# Shaping a minibinder for galectin-1

Target, galectin-1 from Coprinopsis cinerea: MLYHLFVNNQIKLQDDFKAEAVATIRSSVFNSKGGTTVFNFLSAGENILLHISIRPGENAIVFNSRTKGGAWGPEERVPYAGKFKGPNPSITVLDHGDRFQILFDNATAIYYTKRIKENAAAIAYSAENSLFSSPVTVDIHGLLPPLPPA

Starting minibinder, 79 residues: MFYTEKEQRKLIRKLLREYKGDPKKRKYIRKAFKKFRRMIKRMMGDDIPEDDWTDDARRIVRNLFVKWLKRLKKAVKRL

Predicted structure:
């Protein structure tokens, strides 16, 4: 399923993002002077299942989770430098069931163990001065294509 | 190994030879492989040649192909 996600907006997913699926976020630009840029994978109850905060000014990409109205858990961090190389950045999230595998420009940055065991019903995109285009494309599909019908 | 379309096609051609004279099964295999390749292109993009992928990307695609091929072989036997 292909979606267009505008900055400071969210998309409601037609089908939940769940185990054995991949979500690929693609940008048509890379604004090297951009600031903090955030993607949130949200449950139907608005829990933040996966928070991805890309922070060029801190040289960090920060991963976290929280329940609606709750406190953030402990941060997991990777360096920002060198994660995006070309004019068409991508963020890929593979849902392995027990953990997310998160790739920047098709290179794994982290395996993030799930803290909130729910499926994502929405994806939000936030920035004041985004690193990426508006919209980005969000393409969600199963990791394995279904075999043709007999 | 088995992450490139060329290498994967070699294995698909070997599978097709096992079903000489069975046009229904051969058509099913070709259709399934076309769908698999479309999914890989959709997931990986087409702006970087396969030979320039990271080792991690190569491993992901190889593992998907092996798992998918096992499922395909099972389905074709039951067709």
């Amino acid at each position: 399923m292909l979606y267009h996600l505008f900055v400071n907006n969210q998309i409601k997913l037609q089908d939940d993002f769940k185990a054995e699926a991949v979500a690929t976020i693609r940008s048509s630009v890379f604004n090297s002077k951009g600031g903090t840029t955030v993607f949130n994978f949200l449950s139907a109850g608005e829990n933040i299942l996966l928070h991805i905060s890309i922070r060029p000014g801190e040289n960090a990409i920060v991963f976290n989770s929280r329940t609606k109205g709750g406190a953030w858990g402990p941060e997991e961090r990777v360096p920002y430098a060198g994660k995006f190389k070309g004019p068409n950045p991508s963020i890929t999230v593979l849902d392995h069931g027990d953990r997310f595998q998160i790739l920047f420009d098709n290179a794994t940055a982290i395996y993030y163990t799930k803290r909130i065991k729910e499926n994502a019903a929405a994806i939000a995109y936030s920035a004041e001065n985004s690193l990426f285009s508006s919209p980005v494309t969000v393409d969600i599909h199963g990791l394995l294509p279904p075999l043709p019908p007999a | 190994m088995f992450y490139t379309e060329k290498e994967q096609r070699k294995l698909i051609r070997k599978l097709l030879r096992e079903y000489k004279g069975d046009p229904k099964k051969r058509k099913y295999i070709r259709k399934a492989f076309k769908k698999f390749r479309r999914m890989i292109k959709r997931m990986m993009g087409d702006d970087i040649p396969e030979d320039d992928w990271t080792d991690d990307a190569r491993r992901i695609v190889r593992n998907l192909f092996v798992k998918w091929l096992k499922r395909l072989k099972k389905a074709v036997k039951r067709l």

The site combines a sheet of target strands with a tail rich in leucine and proline, running from Gly142 to Ala150. Binder helices 2 and 3 lie against both. Every structure and outcome here is predicted, and none rests on a binding measurement.

## Trial 1

Problem: What follows from A32M and K35T in helix 2, with D56T and A57S in helix 3?

Solution: The model finds binding far less likely, so the start stays. Binder Ala32 originally rests against target Pro148, and binder Asp56 hydrogen-bonds to target Thr108. Crowding the first contact or weakening the second could hurt, but the variant has no reliable placement to check.

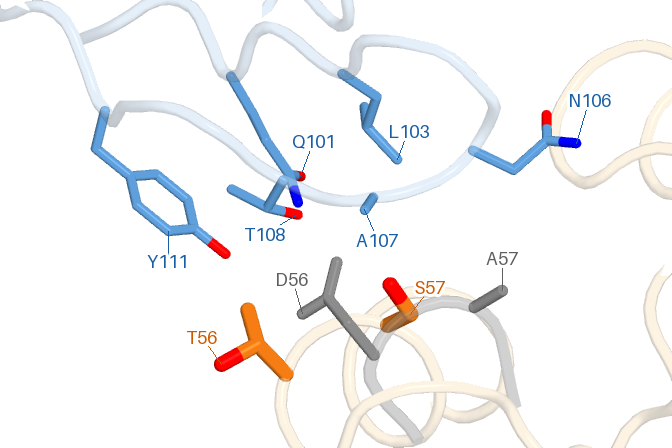
D56T and A57S near target Asn106 and Thr108, with old side chains gray, new ones orange and target residues blue. Here and below, any dashes link polar atoms that lie close in one sampled model; the text counts only contacts that most of the models share.

## Trial 2

Problem: How does the start respond to R42S, M44Y, A57Y and R59F?

Solution: It becomes less likely to bind, by the model, and the edits are dropped. Serine cannot keep binder Arg42's salt bridge to target Asp139, and three new rings need room. With the pose uncertain, the cause remains open.

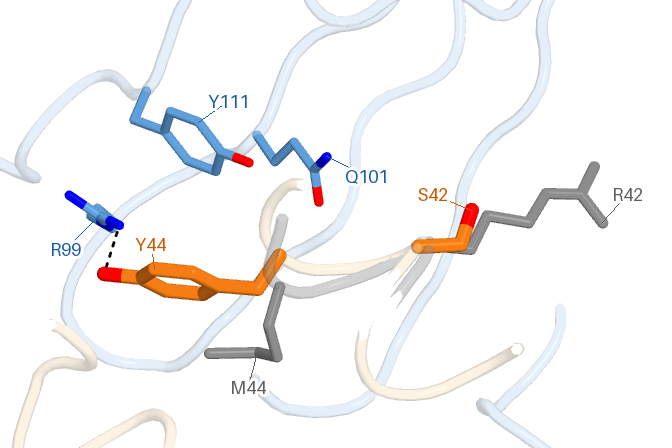
M44Y and R42S near target Arg99, Gln101 and Tyr111, with the old binder overlaid on the new pose.

## Trial 3

Problem: What about L11I, K31L, K35Y and W68F?

Solution: The predicted chance of binding hardly moves, so the start remains. Binder Leu31 and Tyr35 both touch target Pro148. The smaller ring of binder Phe68 keeps target Leu147 but loses Pro145. Gains and losses may cancel.

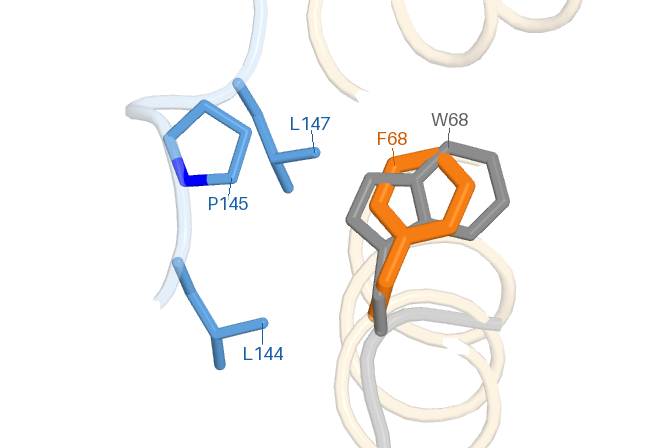
W68F beside target Leu144, Pro145 and Leu147.

## Trial 4

Problem: Does T4S, in the binder's opening loop, matter?

Solution: By the model, binding is about as likely as before, and the edit is not kept. Neither threonine nor serine makes lasting contact with the target here.

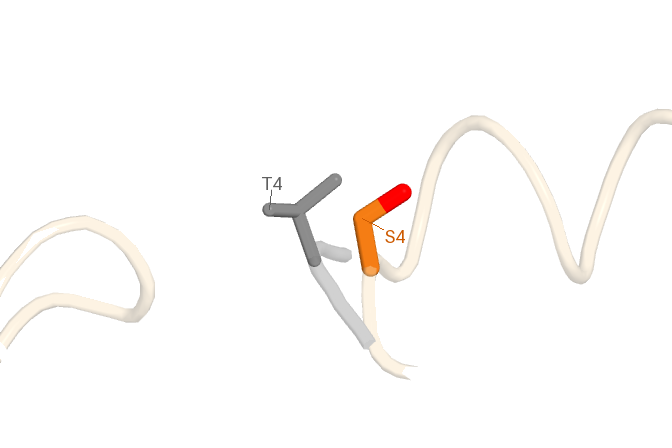
T4S, with no target residue near enough to draw.

## Trial 5

Problem: What happens with A32S, K35Y and R71K, all facing the target's tail?

Solution: Binding is predicted to be less likely, and the start stands. The edits alter binder residues that touch target Pro148 and Leu144, but the new complex is too uncertain to show what replaces those contacts.

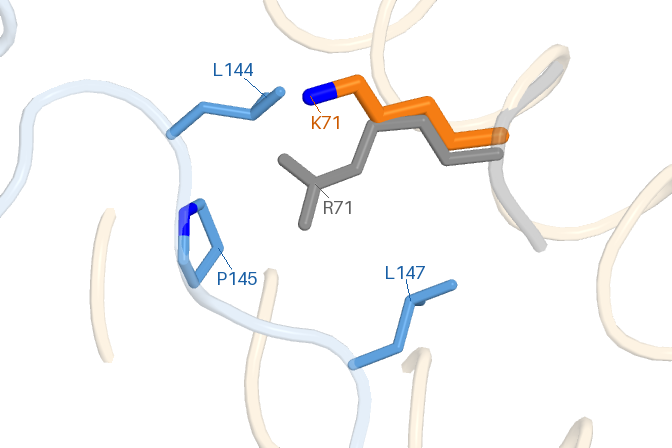
R71K near target Leu144, Pro145 and Leu147.

## Trial 6

Problem: Where do the hydrophobic edits Y28L, K31F, I60L and L72W lead?

Solution: They leave the modelled likelihood of binding about level and are set aside. In a shifted pose, binder Trp72 spreads across target Leu144, Pro145 and Leu147, while binder Leu60 meets target Leu103. Binder Leu28, lacking a hydroxyl, gives up the hydrogen bond to target Pro148's backbone.

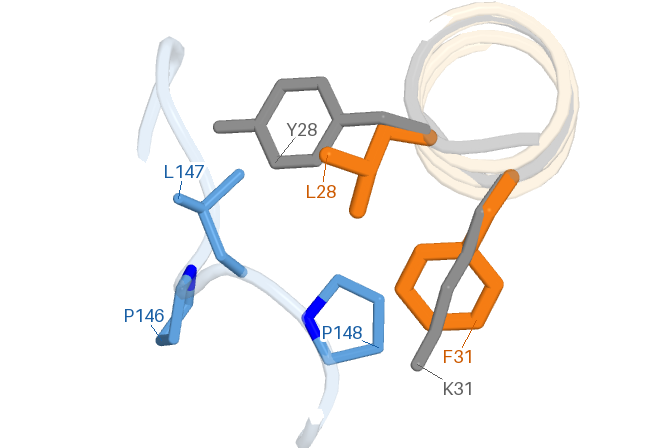
Y28L and K31F near target Leu147 and Pro148, with the old binder overlaid on the new pose.

## Trial 7

Problem: How do K27A, M44F and R71K fare together?

Solution: The variant is slightly more likely to bind, by the model, and becomes the best design so far. As the pose shifts, binder Lys71 trades arginine's contact with target Leu144 for Leu143 and a salt bridge to Glu20. Binder Phe44 loses a backbone hydrogen bond to target Asn106 but reaches Leu103, while binder Ala27 stays off the interface. Either the charge pair or the hydrophobic contact may help.

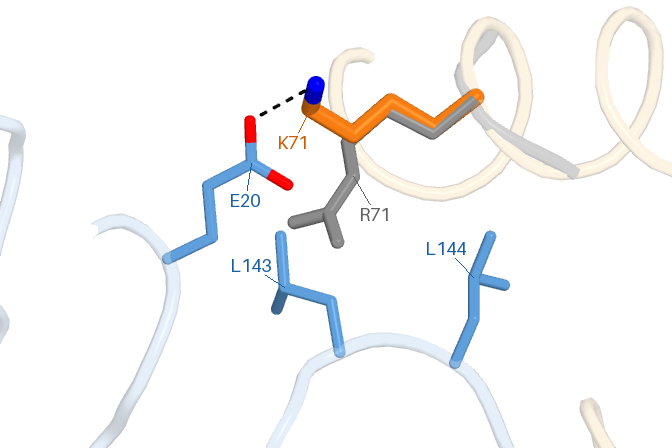
R71K near target Glu20, Leu143 and Leu144, with the old binder overlaid on the new pose.

## Trial 8

Problem: What does K35Y do alone, in helix 2?

Solution: It makes binding more likely in the model and is carried forward. Binder Lys35 lies against target Leu144 and Pro145, hydrogen-bonding to the former's backbone. Tyrosine instead meets target Pro148, and the pose shifts. Aromatic rings sit well against proline, a plausible reason for the gain. Trials 3 and 5 include this edit without improving, so its value appears to depend on the other residues.

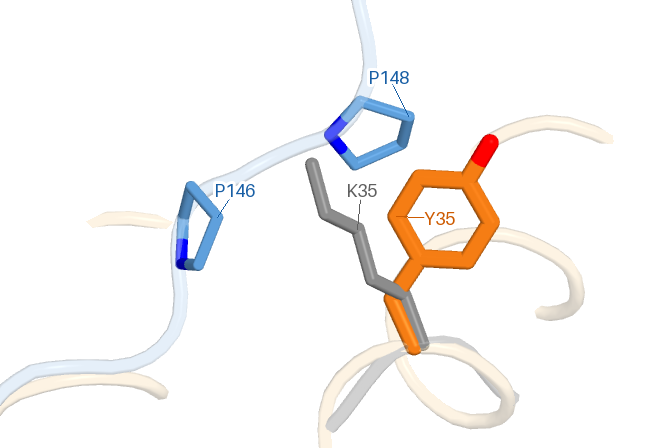
K35Y near target Pro146 and Pro148, with the old binder overlaid on the new pose.

## Trial 9

Problem: What comes of A32S and R42S in helix 2, plus I60V and W68F in helix 3?

Solution: By the model, binding becomes far more likely, and all four are kept. Binder Ser42 replaces the salt bridge to target Asp139 with a hydrogen bond, preserving its backbone bond to target Arg26. The pose shifts along the tail: binder residue 32 moves from target Pro148 to Pro145, and binder residue 68 from target Pro145 and Leu147 to Leu143 and Leu144. Binder Val60 only grazes target Leu94.

Three smaller side chains may let the helices settle differently. No single edit earns the credit, and three have already appeared in discarded combinations.

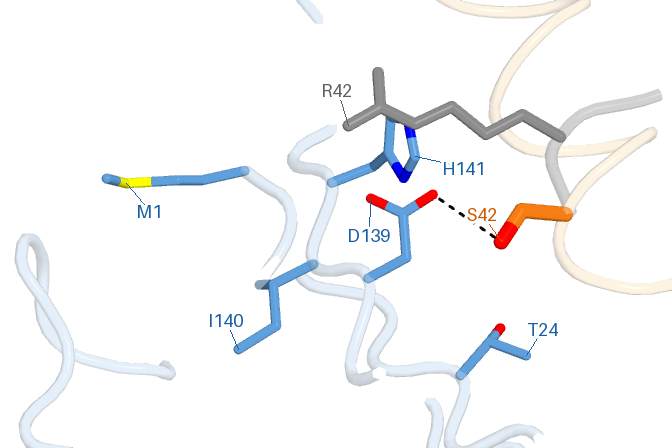
R42S near target Thr24, Asp139 and His141.

## Trial 10

Problem: What is the effect of R17K, K24R and R38K, which all preserve charge?

Solution: The model sees binding as roughly equally likely, so trial 9's design stays. Binder Arg24 gains a hydrogen bond to target Pro149's backbone and touches Ala150, suggesting that the tail's tip offers little. Binder Lys17 and Lys38 remain off or at the edge of the interface.

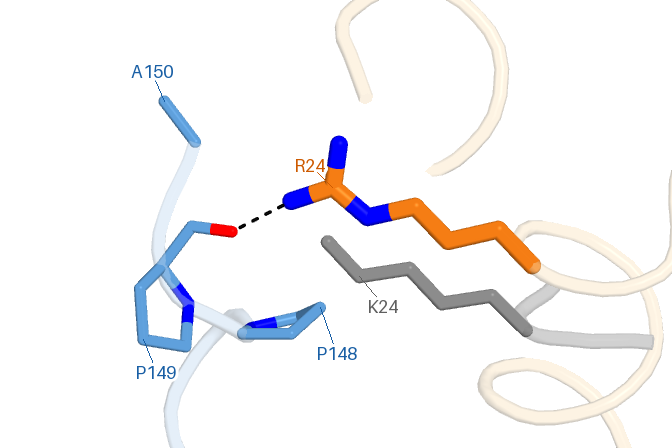
K24R beside target Pro148, Pro149 and Ala150.

## Trial 11

Problem: How does helix 2 take S32I, Y35M and F44K?

Solution: This design is far less likely to bind, the model predicts, and is discarded. Binder Tyr35 by now touches target His141, Leu143, Leu144 and Pro145 and hydrogen-bonds to Gly142's backbone; methionine keeps only Pro145. That loss is a likely contributor, though binder Ile32 also adds bulk against the tail, and binder Lys44 puts a charge beside target Asn106.

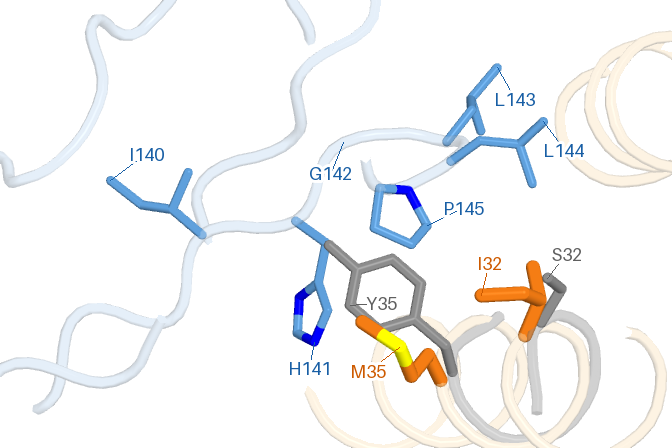
Y35M and S32I along target Ile140 through Pro145.

## Trial 12

Problem: What do the loop edits F2L and I48V do alongside R38K?

Solution: Predicted binding is slightly more likely, making this the best design so far. Binder positions 2 and 48 have no steady target partner, and Lys38 only brushes target His141, as arginine does. The contacts do not explain the gain.

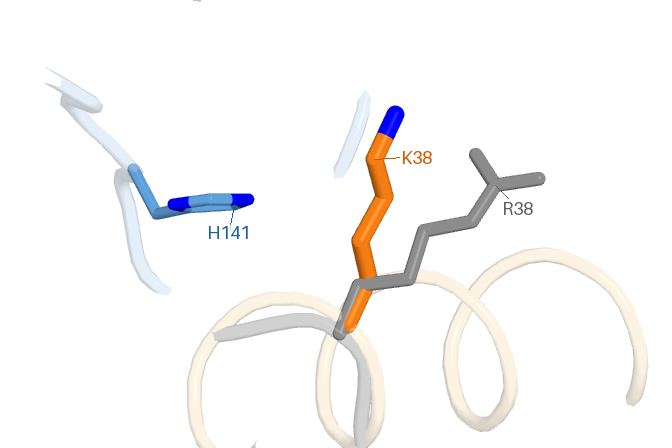
R38K beside target His141.

## Trial 13

Problem: What if M39F joins two reversals, S42R and K71R?

Solution: The modelled chance of binding falls sharply, and none is kept. Beforehand, binder Met39 sits against target Val22 and His141, binder Ser42 bonds to target Asp139, and binder Lys71 pairs with target Glu20. Each replacement is larger and may crowd this arrangement, but no dependable pose emerges to confirm it.

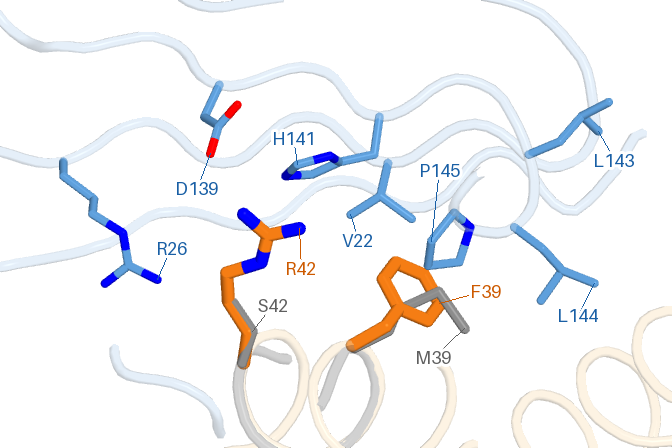
S42R and M39F near target Val22, Arg26, Asp139 and His141, with the old binder overlaid on the new pose.

## Trial 14

Problem: What results from Y28F, Y35N and F44D in helix 2, with G45V just beyond?

Solution: Binding is less likely, by the model, so the edits are dropped. Binder Phe28 keeps its packing but loses the hydrogen bond to target Pro145's backbone. Conversely, binder Asn35 keeps its bond to target Gly142 but loses most of its packing. Binder Asp44 leaves target Asn106 for a backbone bond to Arg26, and binder Val45 touches target Arg26 and Ser90. These additions apparently do not compensate.

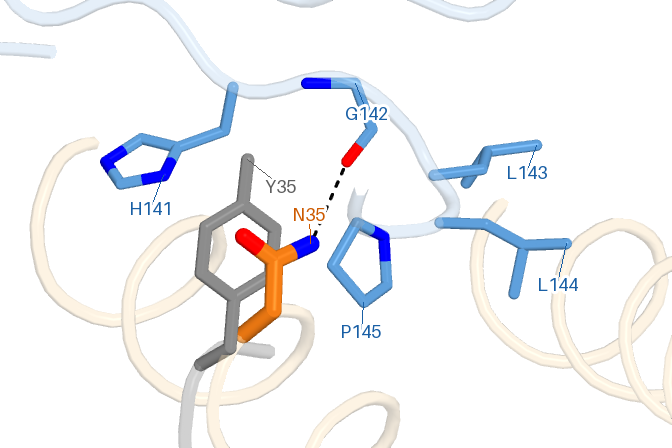
Y35N along target His141 through Pro145.

## What the target asks of a binder

The best design overall comes from trial 12: MLYTEKEQRKLIRKLLREYKGDPKKRAYIRKSFKYFRKMIKSMFGDDVPEDDWTDDARRVVRNLFVKFLKKLKKAVKRL

It carries F2L, K27A, A32S, K35Y, R38K, R42S, M44F, I48V, I60V, W68F and R71K. The model is confident in its interface and finds it far more likely to bind than the start.

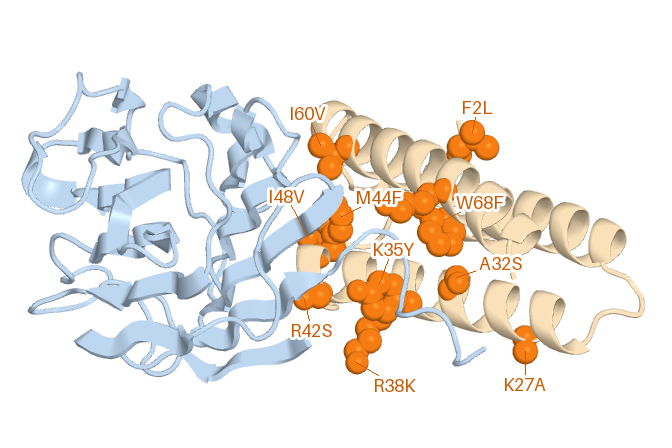
The final complex, with the target pale blue, the binder pale orange and changed side chains as orange spheres.

Along the target's tail, the predictions favor tyrosines at binder positions 28 and 35, whose rings cover prolines and leucines while also offering hydrogen bonds to the backbone. Only Tyr35 is supported by an isolated edit. A small binder Ser32 sits between them, and hydrophobic Phe68 and Leu72 meet target Leu144.

On the sheet, the favored design sets binder Met39, Met43, Val60 and Leu64 against target Val22, Thr92, Leu103 and Leu94, respectively, with binder Phe44 beside target Asn106. Polar partners border this patch: binder Ser42 for target Asp139, binder Asp56 for target Thr108, and binder Lys71 for target Glu20.

The predictions disfavor combinations that put bulk at binder position 32, enlarge 39, 42 and 71 together, or remove the ring at 35 while placing a charge at 44. Because those edits come in groups, each warning applies most firmly to the combination.